# A helical minibinder against a YceI family protein

The starting design is a 63-residue minibinder that lays two helices against a YceI family protein from Mucilaginibacter. All structures and changes in binding described here come from computation, not measurement.

Target: MKRIYPLLLFLFFATCTFAQVKEQTVTKSSVVFHIKNLGFTVDGTLAGFKGEVKFDPADLAASSITASVDVNTIDTDNGTRNDHLKSDNYFDVAKYPDISMKSVSFKHNSGSNYTGTFSLTIKDKTNTIAVPFTYTESVSGAEFKGNFQIQRTTYGVGGKSLVMSNDVKVDISITTTK

Starting binder: SSQIKRIIIMRIIIIIMMIMMIRERMERRPGLSEEERKELEDQIEDLLEHLPDLLEELKKEEQ

This is the structural model for those sequences.
């Protein structure tokens, strides 16, 4: 009986397998935003995507995603507007060159549908957002497609405007390999 | 296309009309406080800030 304790402790440690979610390598990314300007939509892209993607549908508690984009790459197909958006009243890219997201938790809704809770940082402000997304596996990897809406003024990206809406819709798509 | 160009021109006209309306309001109201006047001036600045973006958009459509 006294020698069972060491064996039971050894078996307990031997059965405590380290369950880590493997990182997926990002091979393609798309970050597109949409904002209304006097009722008409202005579209833009953000590039320079960097991410650490550890996502396993079978182990959401161990999954994590961090991502960033380079705001200097902002492209609205209008050079004057691009410079305008980079200025200190907007993104202030001289001080804040990146926009970043960090996952807090994941929830499976149904089928390929999930909701991620993320901390989104723009400039010096961080807020928690809910991001519905789809996760679809393929032979060679996976695809994440998510969308969300923010209020630009919450992050200090411009002030009140008679022209530019406060609402910004964002579409993100990333393709990975395992 | 000519439809895209017309939309851009219409947006520019709307901004100019809004600036003119705000300037007329400032001139016609003799009892404006400094705070009220500042707010109207801020609205004009906002409208003017977006005008160069639209002019660039129009220039690209004419090329």
């Amino acid at each position: 009986m006294k020698r069972i304790y060491p064996l039971l402790l050894f078996l307990f440690f031997a059965t405590c397998t380290f369950a880590q979610v493997k990182e997926q390598t990002v091979t393609k990314s798309s970050v597109v935003f949409h904002i209304k300007n006097l009722g008409f939509t202005v579209d833009g892209t953000l590039a320079g995507f960097k991410g650490e993607v550890k996502f396993d549908p079978a182990d959401l508690a161990a999954s994590s995603i961090t991502a960033s984009v380079d705001v200097n790459t902002i492209d609205t197909d209008n050079g004057t507007r691009n410079d305008h958006l980079k200025s200190d009243n907007y993104f202030d890219v001289a001080k804040y060159p990146d926009i970043s997201m960090k996952s807090v938790s994941f929830k499976h809704n149904s089928g390929s549908n999930y909701t991620g809770t993320f901390s989104l940082t723009i400039k010096d402000k961080t807020n928690t957002i809910a991001v519905p997304f789809t996760y679809t596996e393929s032979v060679s990897g996976a695809e994440f497609k998510g969308n969300f809406q923010i209020q630009r003024t919450t992050y200090g990206v411009g002030g009140k405007s008679l022209v530019m809406s406060n609402d910004v819709k964002v579409d993100i798509s990333i393709t990975t390999t395992k | 296309s000519s439809q895209i160009k017309r939309i851009i021109i219409m947006r520019i006209i709307i901004i100019i009309m809004m600036i003119m309306m705000i300037r007329e309001r400032m001139e016609r109201r003799p009892g404006l406080s400094e705070e009220e006047r500042k707010e109207l001036e801020d609205q004009i600045e906002d409208l003017l800030e977006h005008l160069p973006d639209l002019l660039e958009e129009l220039k690209k459509e004419e090329q």

Helix 1 sets Ile7, Arg11, Ile14, Ile15 and Met18 against a hydrophobic patch formed by the target's Leu38, Phe40, Leu162 and Val163. Helix 2 runs from the target's Ser161 loop, past His84, to a polar stretch between Asp77 and Arg81. Edits always refer to the binder, and each candidate is built on the running best and compared with it.

## Along both helices

The first candidate is R11K+Q43A+E57Y. Arg11 hydrogen-bonds to the target's Asn37 and lies on Leu38 and Phe40, Gln43 rests on Leu162, and Glu57 pairs with Arg81. The combination is predicted to weaken binding greatly. No reliable pose emerges, and with separate parts of the interface altered at once, no single edit can be blamed.

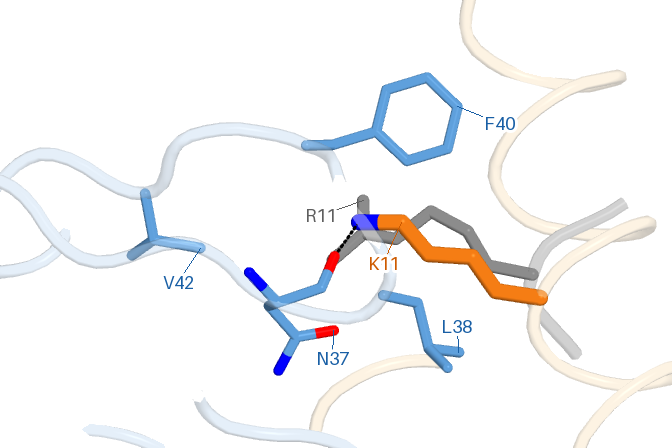
R11K beside the target's Asn37, Leu38 and Phe40, with the old side chain gray, the new one orange and target residues blue. Throughout, dashed lines are the polar contacts of just the one model drawn; the text follows the consensus of the predictions, so the two can differ.

Next comes I14Y+D53Y+E56L. Ile14 touches the target's Leu38. Asp53 lies on Arg81 and hydrogen-bonds to His84 and, through backbone, to Asn78, while Glu56 leans on Asn78 and Thr80. By the model, this candidate is far less likely to bind. Its placement is uncertain, though the tyrosines may be too bulky for these sites.

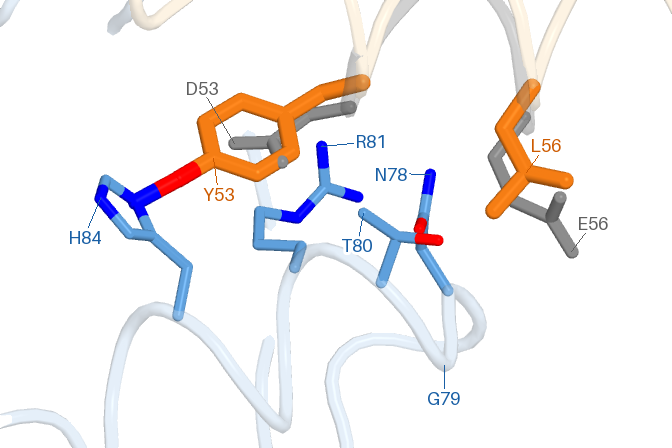
D53Y and E56L with the target's Asn78, Thr80, Arg81 and His84.

Q43Y+I44V changes Gln43, on the target's Leu162, and its neighbour Ile44, which has no consistent target contact. The pair is predicted to be very damaging. Without a dependable pose, the new ring cannot be judged separately from the trimmed side chain beside it.

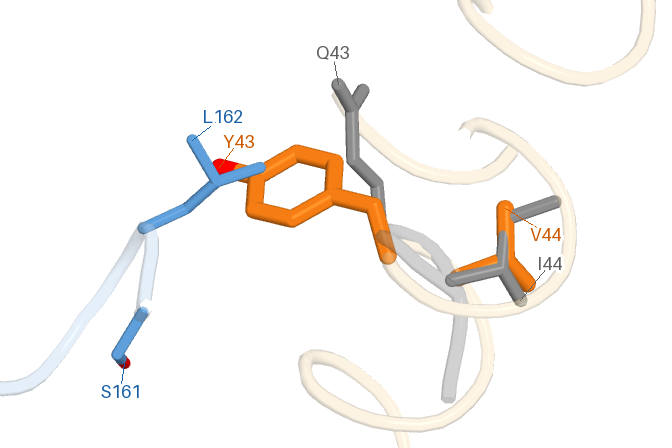
Q43Y and I44V overlaid on the earlier pose, near the target's Ser161 and Leu162.

H50Y replaces a histidine that sits against the target's Val163 and Met164. This edit alone is predicted to destabilize the complex severely. The binder finds no settled position, perhaps because the longer ring does not fit at the centre of the interface.

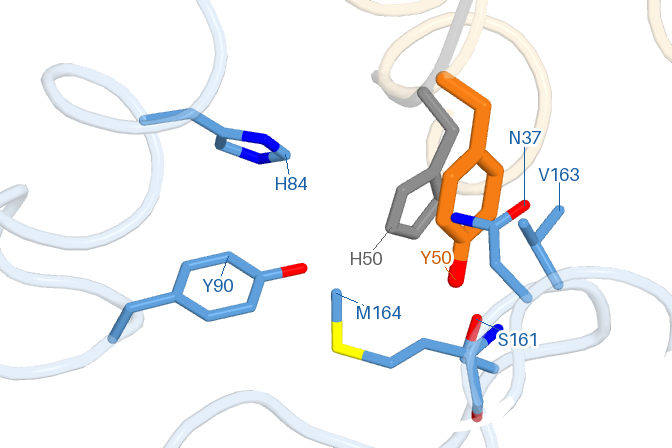
H50Y overlaid on the earlier pose, among the target's His84, Tyr90, Val163 and Met164.

R11K+E56Q alters Arg11, on the target's Asn37, Leu38 and Phe40, and Glu56, on Asn78 and Thr80. Conservative as both edits look, they are predicted to impair binding heavily. Lysine has fewer hydrogen-bond donors and glutamine lacks the charge, but the pose is too doubtful to show whether either matters.

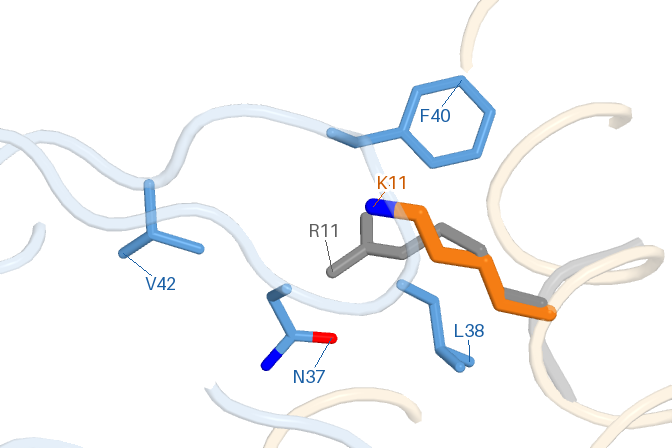
R11K overlaid on the earlier pose, with the target's Asn37, Leu38 and Phe40.

## Around the target's Thr80 and Arg81

P52E exchanges a proline within helix 2 that only grazes the target's Thr80. A large weakening of binding is predicted, and no clear pose results. So faint a contact does not explain this. Proline may shape the helix in a way this design depends on.

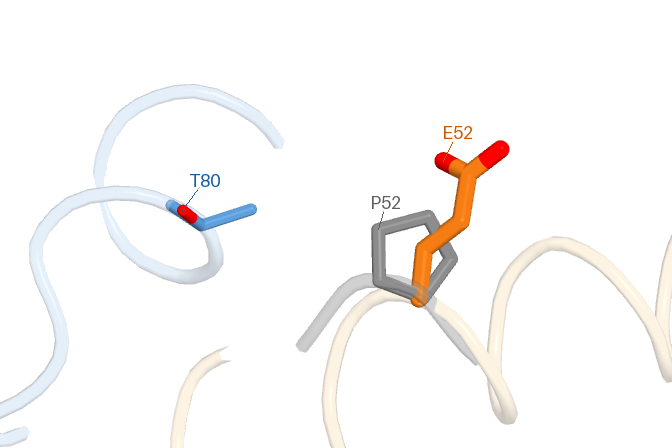
P52E overlaid on the earlier pose, next to the target's Thr80.

D53E+E57N lengthens Asp53, which meets the target's Asn78, Arg81 and His84, and shortens Glu57, the salt-bridge partner of Arg81. The edits are predicted to be tolerated, with essentially no change, and are not kept. Glu53 retains the hydrogen bonds, reaches Thr80 and takes over the bridge to Arg81, while Asn57 hydrogen-bonds to Asn78. On helix 1, Ile14 loses Leu38 and Ile15 loses Val163, so gains and losses may cancel.

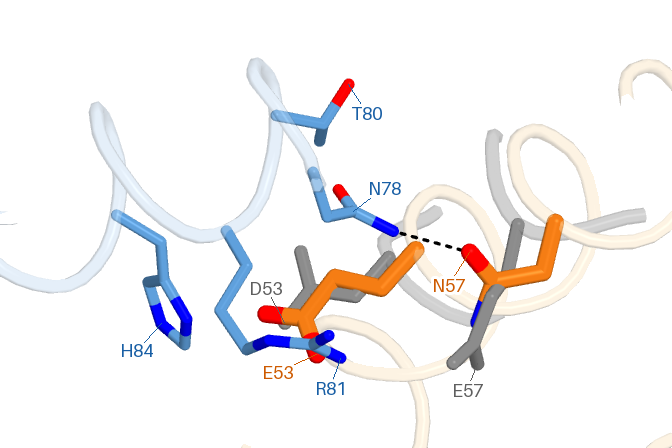
D53E and E57N with the target's Asn78, Thr80, Arg81 and His84.

## The hydrophobic patch and the Lys160 loop

R11K+I22Q+E57N edits Arg11 on the target's Asn37, Leu38 and Phe40, Ile22 at the fringe of Leu162, and Glu57 opposite Arg81. The model makes this candidate less likely to bind and cannot place it reliably. Asn57 now has no Glu53 to take over the salt bridge, but either of the other edits could be responsible.

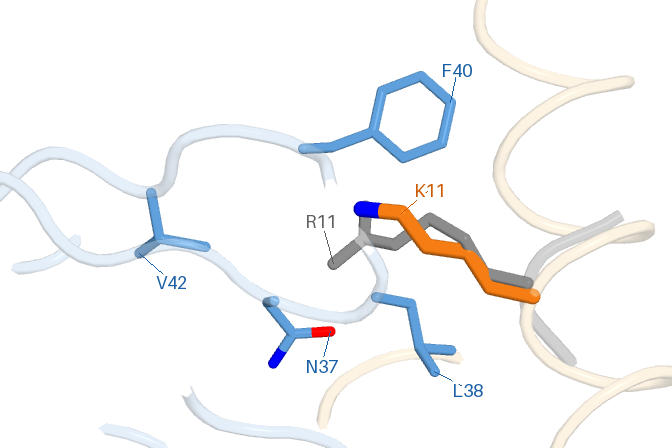
R11K facing the target's Asn37, Leu38 and Phe40.

I15V+Q43Y trims Ile15, which lies on the target's Leu38 and Val163, and puts a ring in place of Gln43 on Leu162. This is predicted to strengthen binding, and it becomes the running best. Tyr43 covers Lys160 as well as Leu162, plausibly because a flat ring suits their aliphatic carbons. Val15 only brushes its partners and Ile14 leaves Leu38, while His50 and Asp53 settle against the target's His84. The binder seems to have reseated slightly.

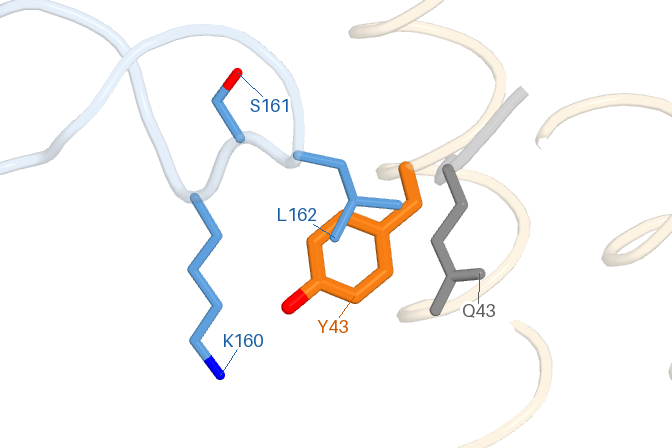
Q43Y with the target's Lys160, Ser161 and Leu162.

V15I restores isoleucine where Val15 skims the target's Leu38 and Val163, leaving Tyr43 in place. Binding is predicted to weaken sharply, and the pose becomes unreliable. Valine therefore matters alongside Tyr43, as the result for Q43Y+I44V also suggests. Ile15 is accommodated with Gln43, so its extra methyl may obstruct only the seating that tyrosine requires.

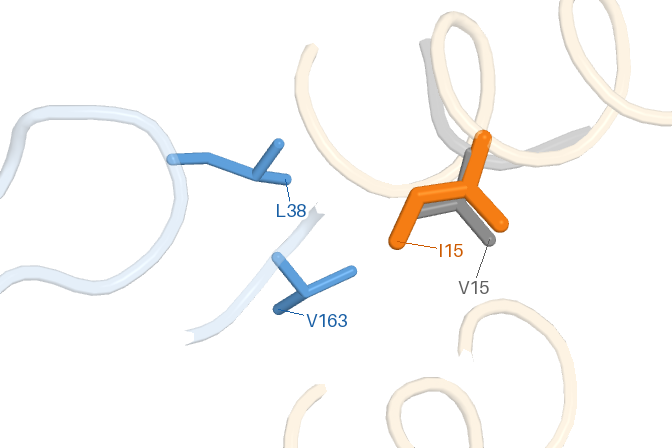
V15I overlaid on the earlier pose, by the target's Leu38 and Val163.

L47Y+E56Q changes Leu47, which contacts the target's Leu162, and Glu56, on Asn78 and Thr80. Together they are predicted to destabilize the complex. No trustworthy pose is available, so crowding by Tyr47 and loss of the Glu56 charge both remain possible causes.

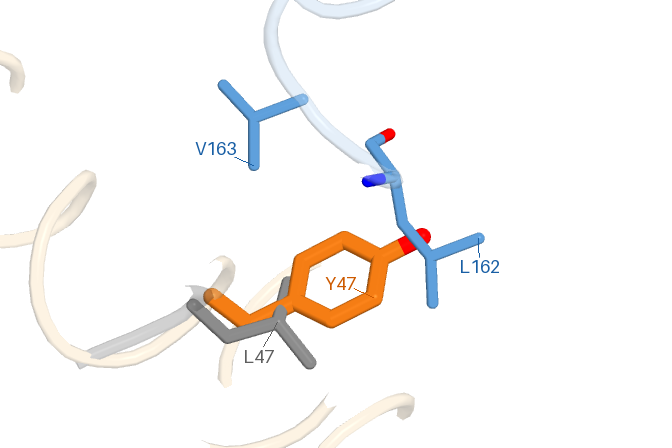
L47Y overlaid on the earlier pose, near the target's Leu162 and Val163.

## The polar contacts of helix 2

E39Q+E49R+E56L replaces three glutamates. In the running best, Glu39 forms a salt bridge with the target's Lys160, Glu49 hydrogen-bonds to Asn89, and Glu56 rests on Asn78 and Thr80. The prediction is that this is highly damaging. The binding mode is unresolved, but so much less negative charge may suit a surface bearing Lys160 and Arg81 poorly.

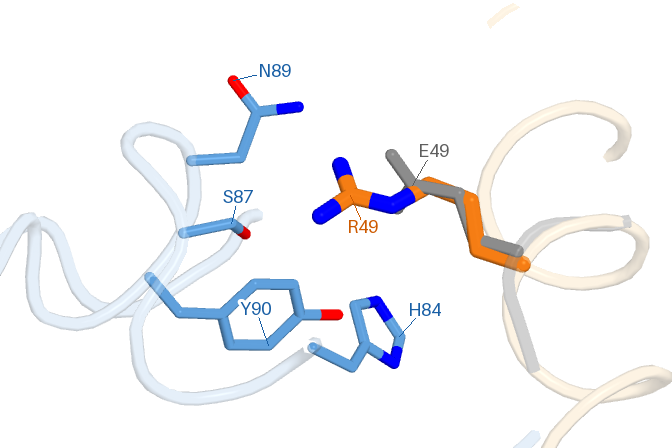
E49R overlaid on the earlier pose, with the target's His84, Asn89 and Tyr90.

In R11K+D53V+L55E, the outgoing Arg11 meets the target's Asn37, Leu38 and Phe40, Asp53 meets Asn78, Arg81 and His84, and Leu55 has no regular partner. This candidate is more likely to bind, by the model, and all three edits are carried forward. Lys11 stays on Leu38 and Phe40, and the binder's His50 takes over the hydrogen bond to Asn37 while leaving His84. Val53 also gives up His84, but keeps the backbone bond to Asn78 and nestles against Thr80 and Arg81. Glu55 stays clear of the target.

Elsewhere, Val15 closes on Leu38 and Met18 gains Val163, while Asp46 and Leu47 lose contacts with Leu162. Snugger nonpolar packing may explain the gain, though no edit can be credited alone. Lys11 appeared earlier only in weaker candidates, so its surroundings probably matter.

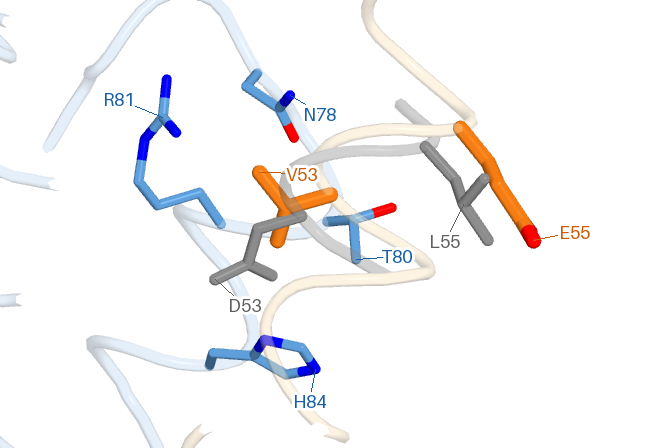
D53V and L55E with the target's Asn78, Thr80, Arg81 and His84.

D46N turns the acid of Asp46, which lies against the target's Ser161 and hydrogen-bonds to it, into an amide. It is predicted to impair binding drastically, leaving no well-defined pose. The two side chains are nearly the same size, which suggests that the charged carboxylate is a better partner for the serine.

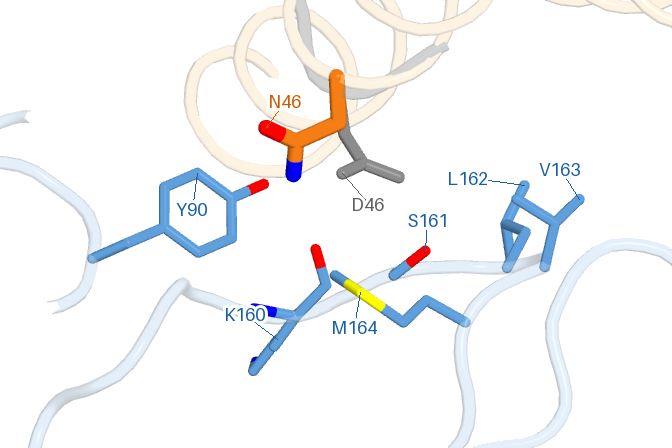
D46N overlaid on the earlier pose, beside the target's Lys160, Ser161 and Leu162.

I22V+D46E+E57L alters Ile22, just within reach of the target's Leu162, Asp46 on Ser161, and Glu57, paired with Arg81. The complex is predicted to be strongly destabilized, with no convincing placement. Glu46 keeps the charge but may overshoot the serine, and Leu57 cannot form a salt bridge. Their effects cannot be separated from each other or from that of Val22.

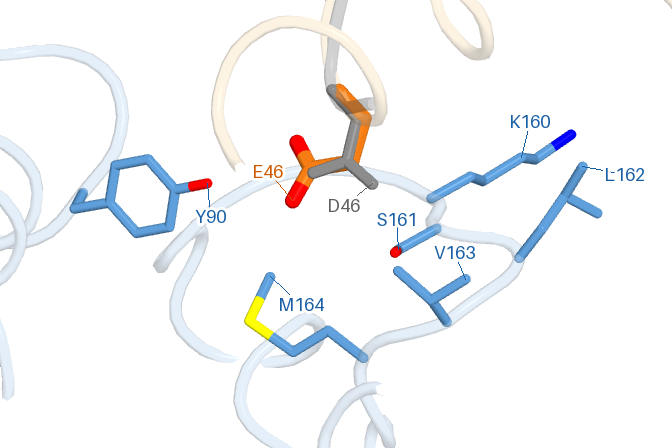
D46E overlaid on the earlier pose, beside the target's Lys160, Ser161 and Leu162.

## The outer face and the Asn78 end

M20R+L48E puts charges in place of Met20 and Leu48, neither of which keeps any contact with the target. The edits are predicted to weaken binding. The new residues also stay off the target, yet Val15 loses Leu38, Met18 loses Val163 and His50 loses Asn37, while Leu47 regains Leu162. The effect is presumably indirect, perhaps a shift in how the helices sit together.

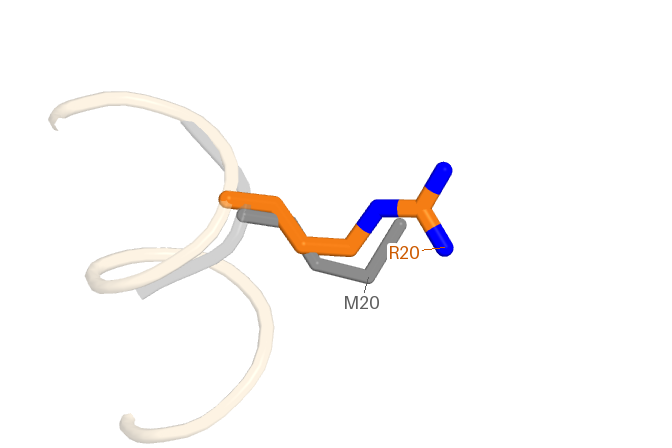
M20R, with no target residue near enough to be drawn.

E57D shortens the side chain that forms a salt bridge with the target's Arg81. It is predicted to be advantageous and joins the running best. Asp57 gives up the bridge and hydrogen-bonds to Asn78. A shorter, less flexible acid may be cheaper to hold in place. Asn57 made a similar bond without a net gain, though in a different background.

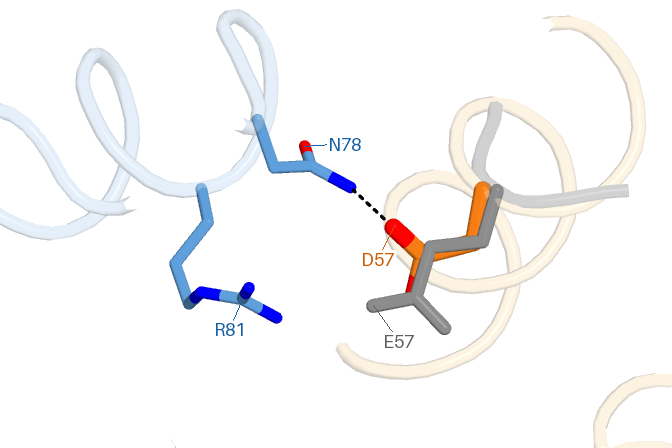
E57D with the target's Asn78 and Arg81.

L47A+D57P cuts back Leu47, now on the target's Val163, and replaces Asp57, bonded to Asn78. By the model, the result is much less likely to bind. The pose is indeterminate, but alanine probably leaves a gap, and proline both lacks a polar side chain and can disrupt a helix.

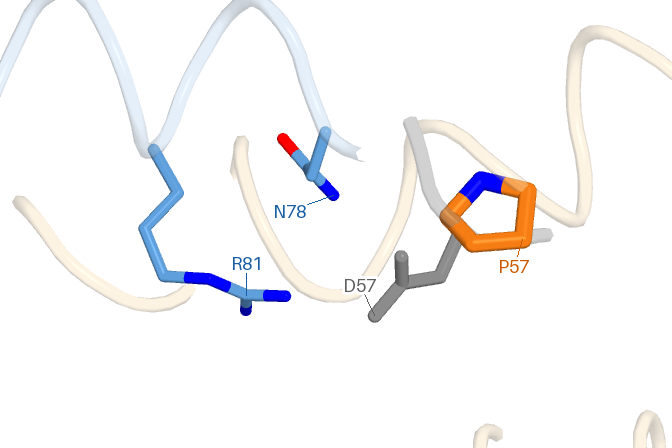
D57P overlaid on the earlier pose, with the target's Asn78 and Arg81.

## The whole interface

The best design overall carries R11K+I15V+Q43Y+D53V+L55E+E57D. It is predicted to improve binding greatly over the start, and its interface is modelled with confidence.

Final binder: SSQIKRIIIMKIIIVIMMIMMIRERMERRPGLSEEERKELEDYIEDLLEHLPVLEEDLKKEEQ

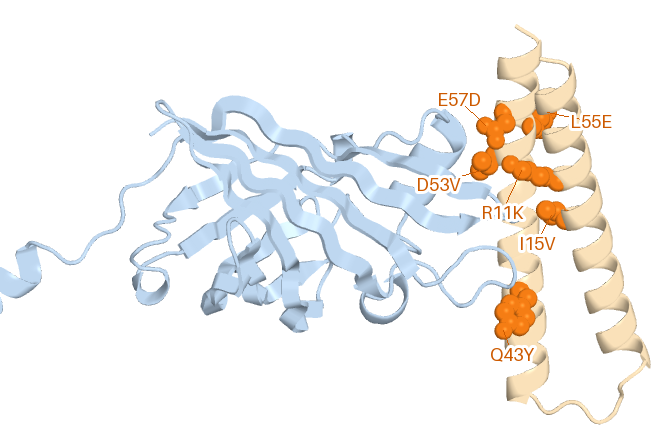
The final complex, with the target pale blue, the binder pale orange and side chains that differ from the start as orange spheres.

The predictions favor compact, nonpolar coverage of the target's Leu38, Phe40, Leu162 and Val163, supplied by the binder's Ile7, Val15, Met18, Leu47, Leu54 and the aliphatic stem of Lys11. They favor tyrosine at 43 over the Lys160 loop, provided position 15 is valine rather than isoleucine. At the centre, His50 combines packing on Leu38 and Val163 with a hydrogen bond to the target's Asn37.

Along the rest of helix 2, the favored design has Glu39 facing the target's Lys160, Asp46 on Ser161, a small Val53 against Thr80 and Arg81, Glu56 and Asp57 at Asn78, and Lys60 paired with Asp77. Acids seem to need the right length as well as the right charge.

The clearest things to avoid, each tested alone, are asparagine at 46, tyrosine at 50, glutamate in place of Pro52, and isoleucine at 15 alongside Tyr43. On weaker evidence from combined edits, the predictions also disfavor replacing Leu47 or Glu56, putting nonpolar residues at 57, and charging positions 20 and 48 together.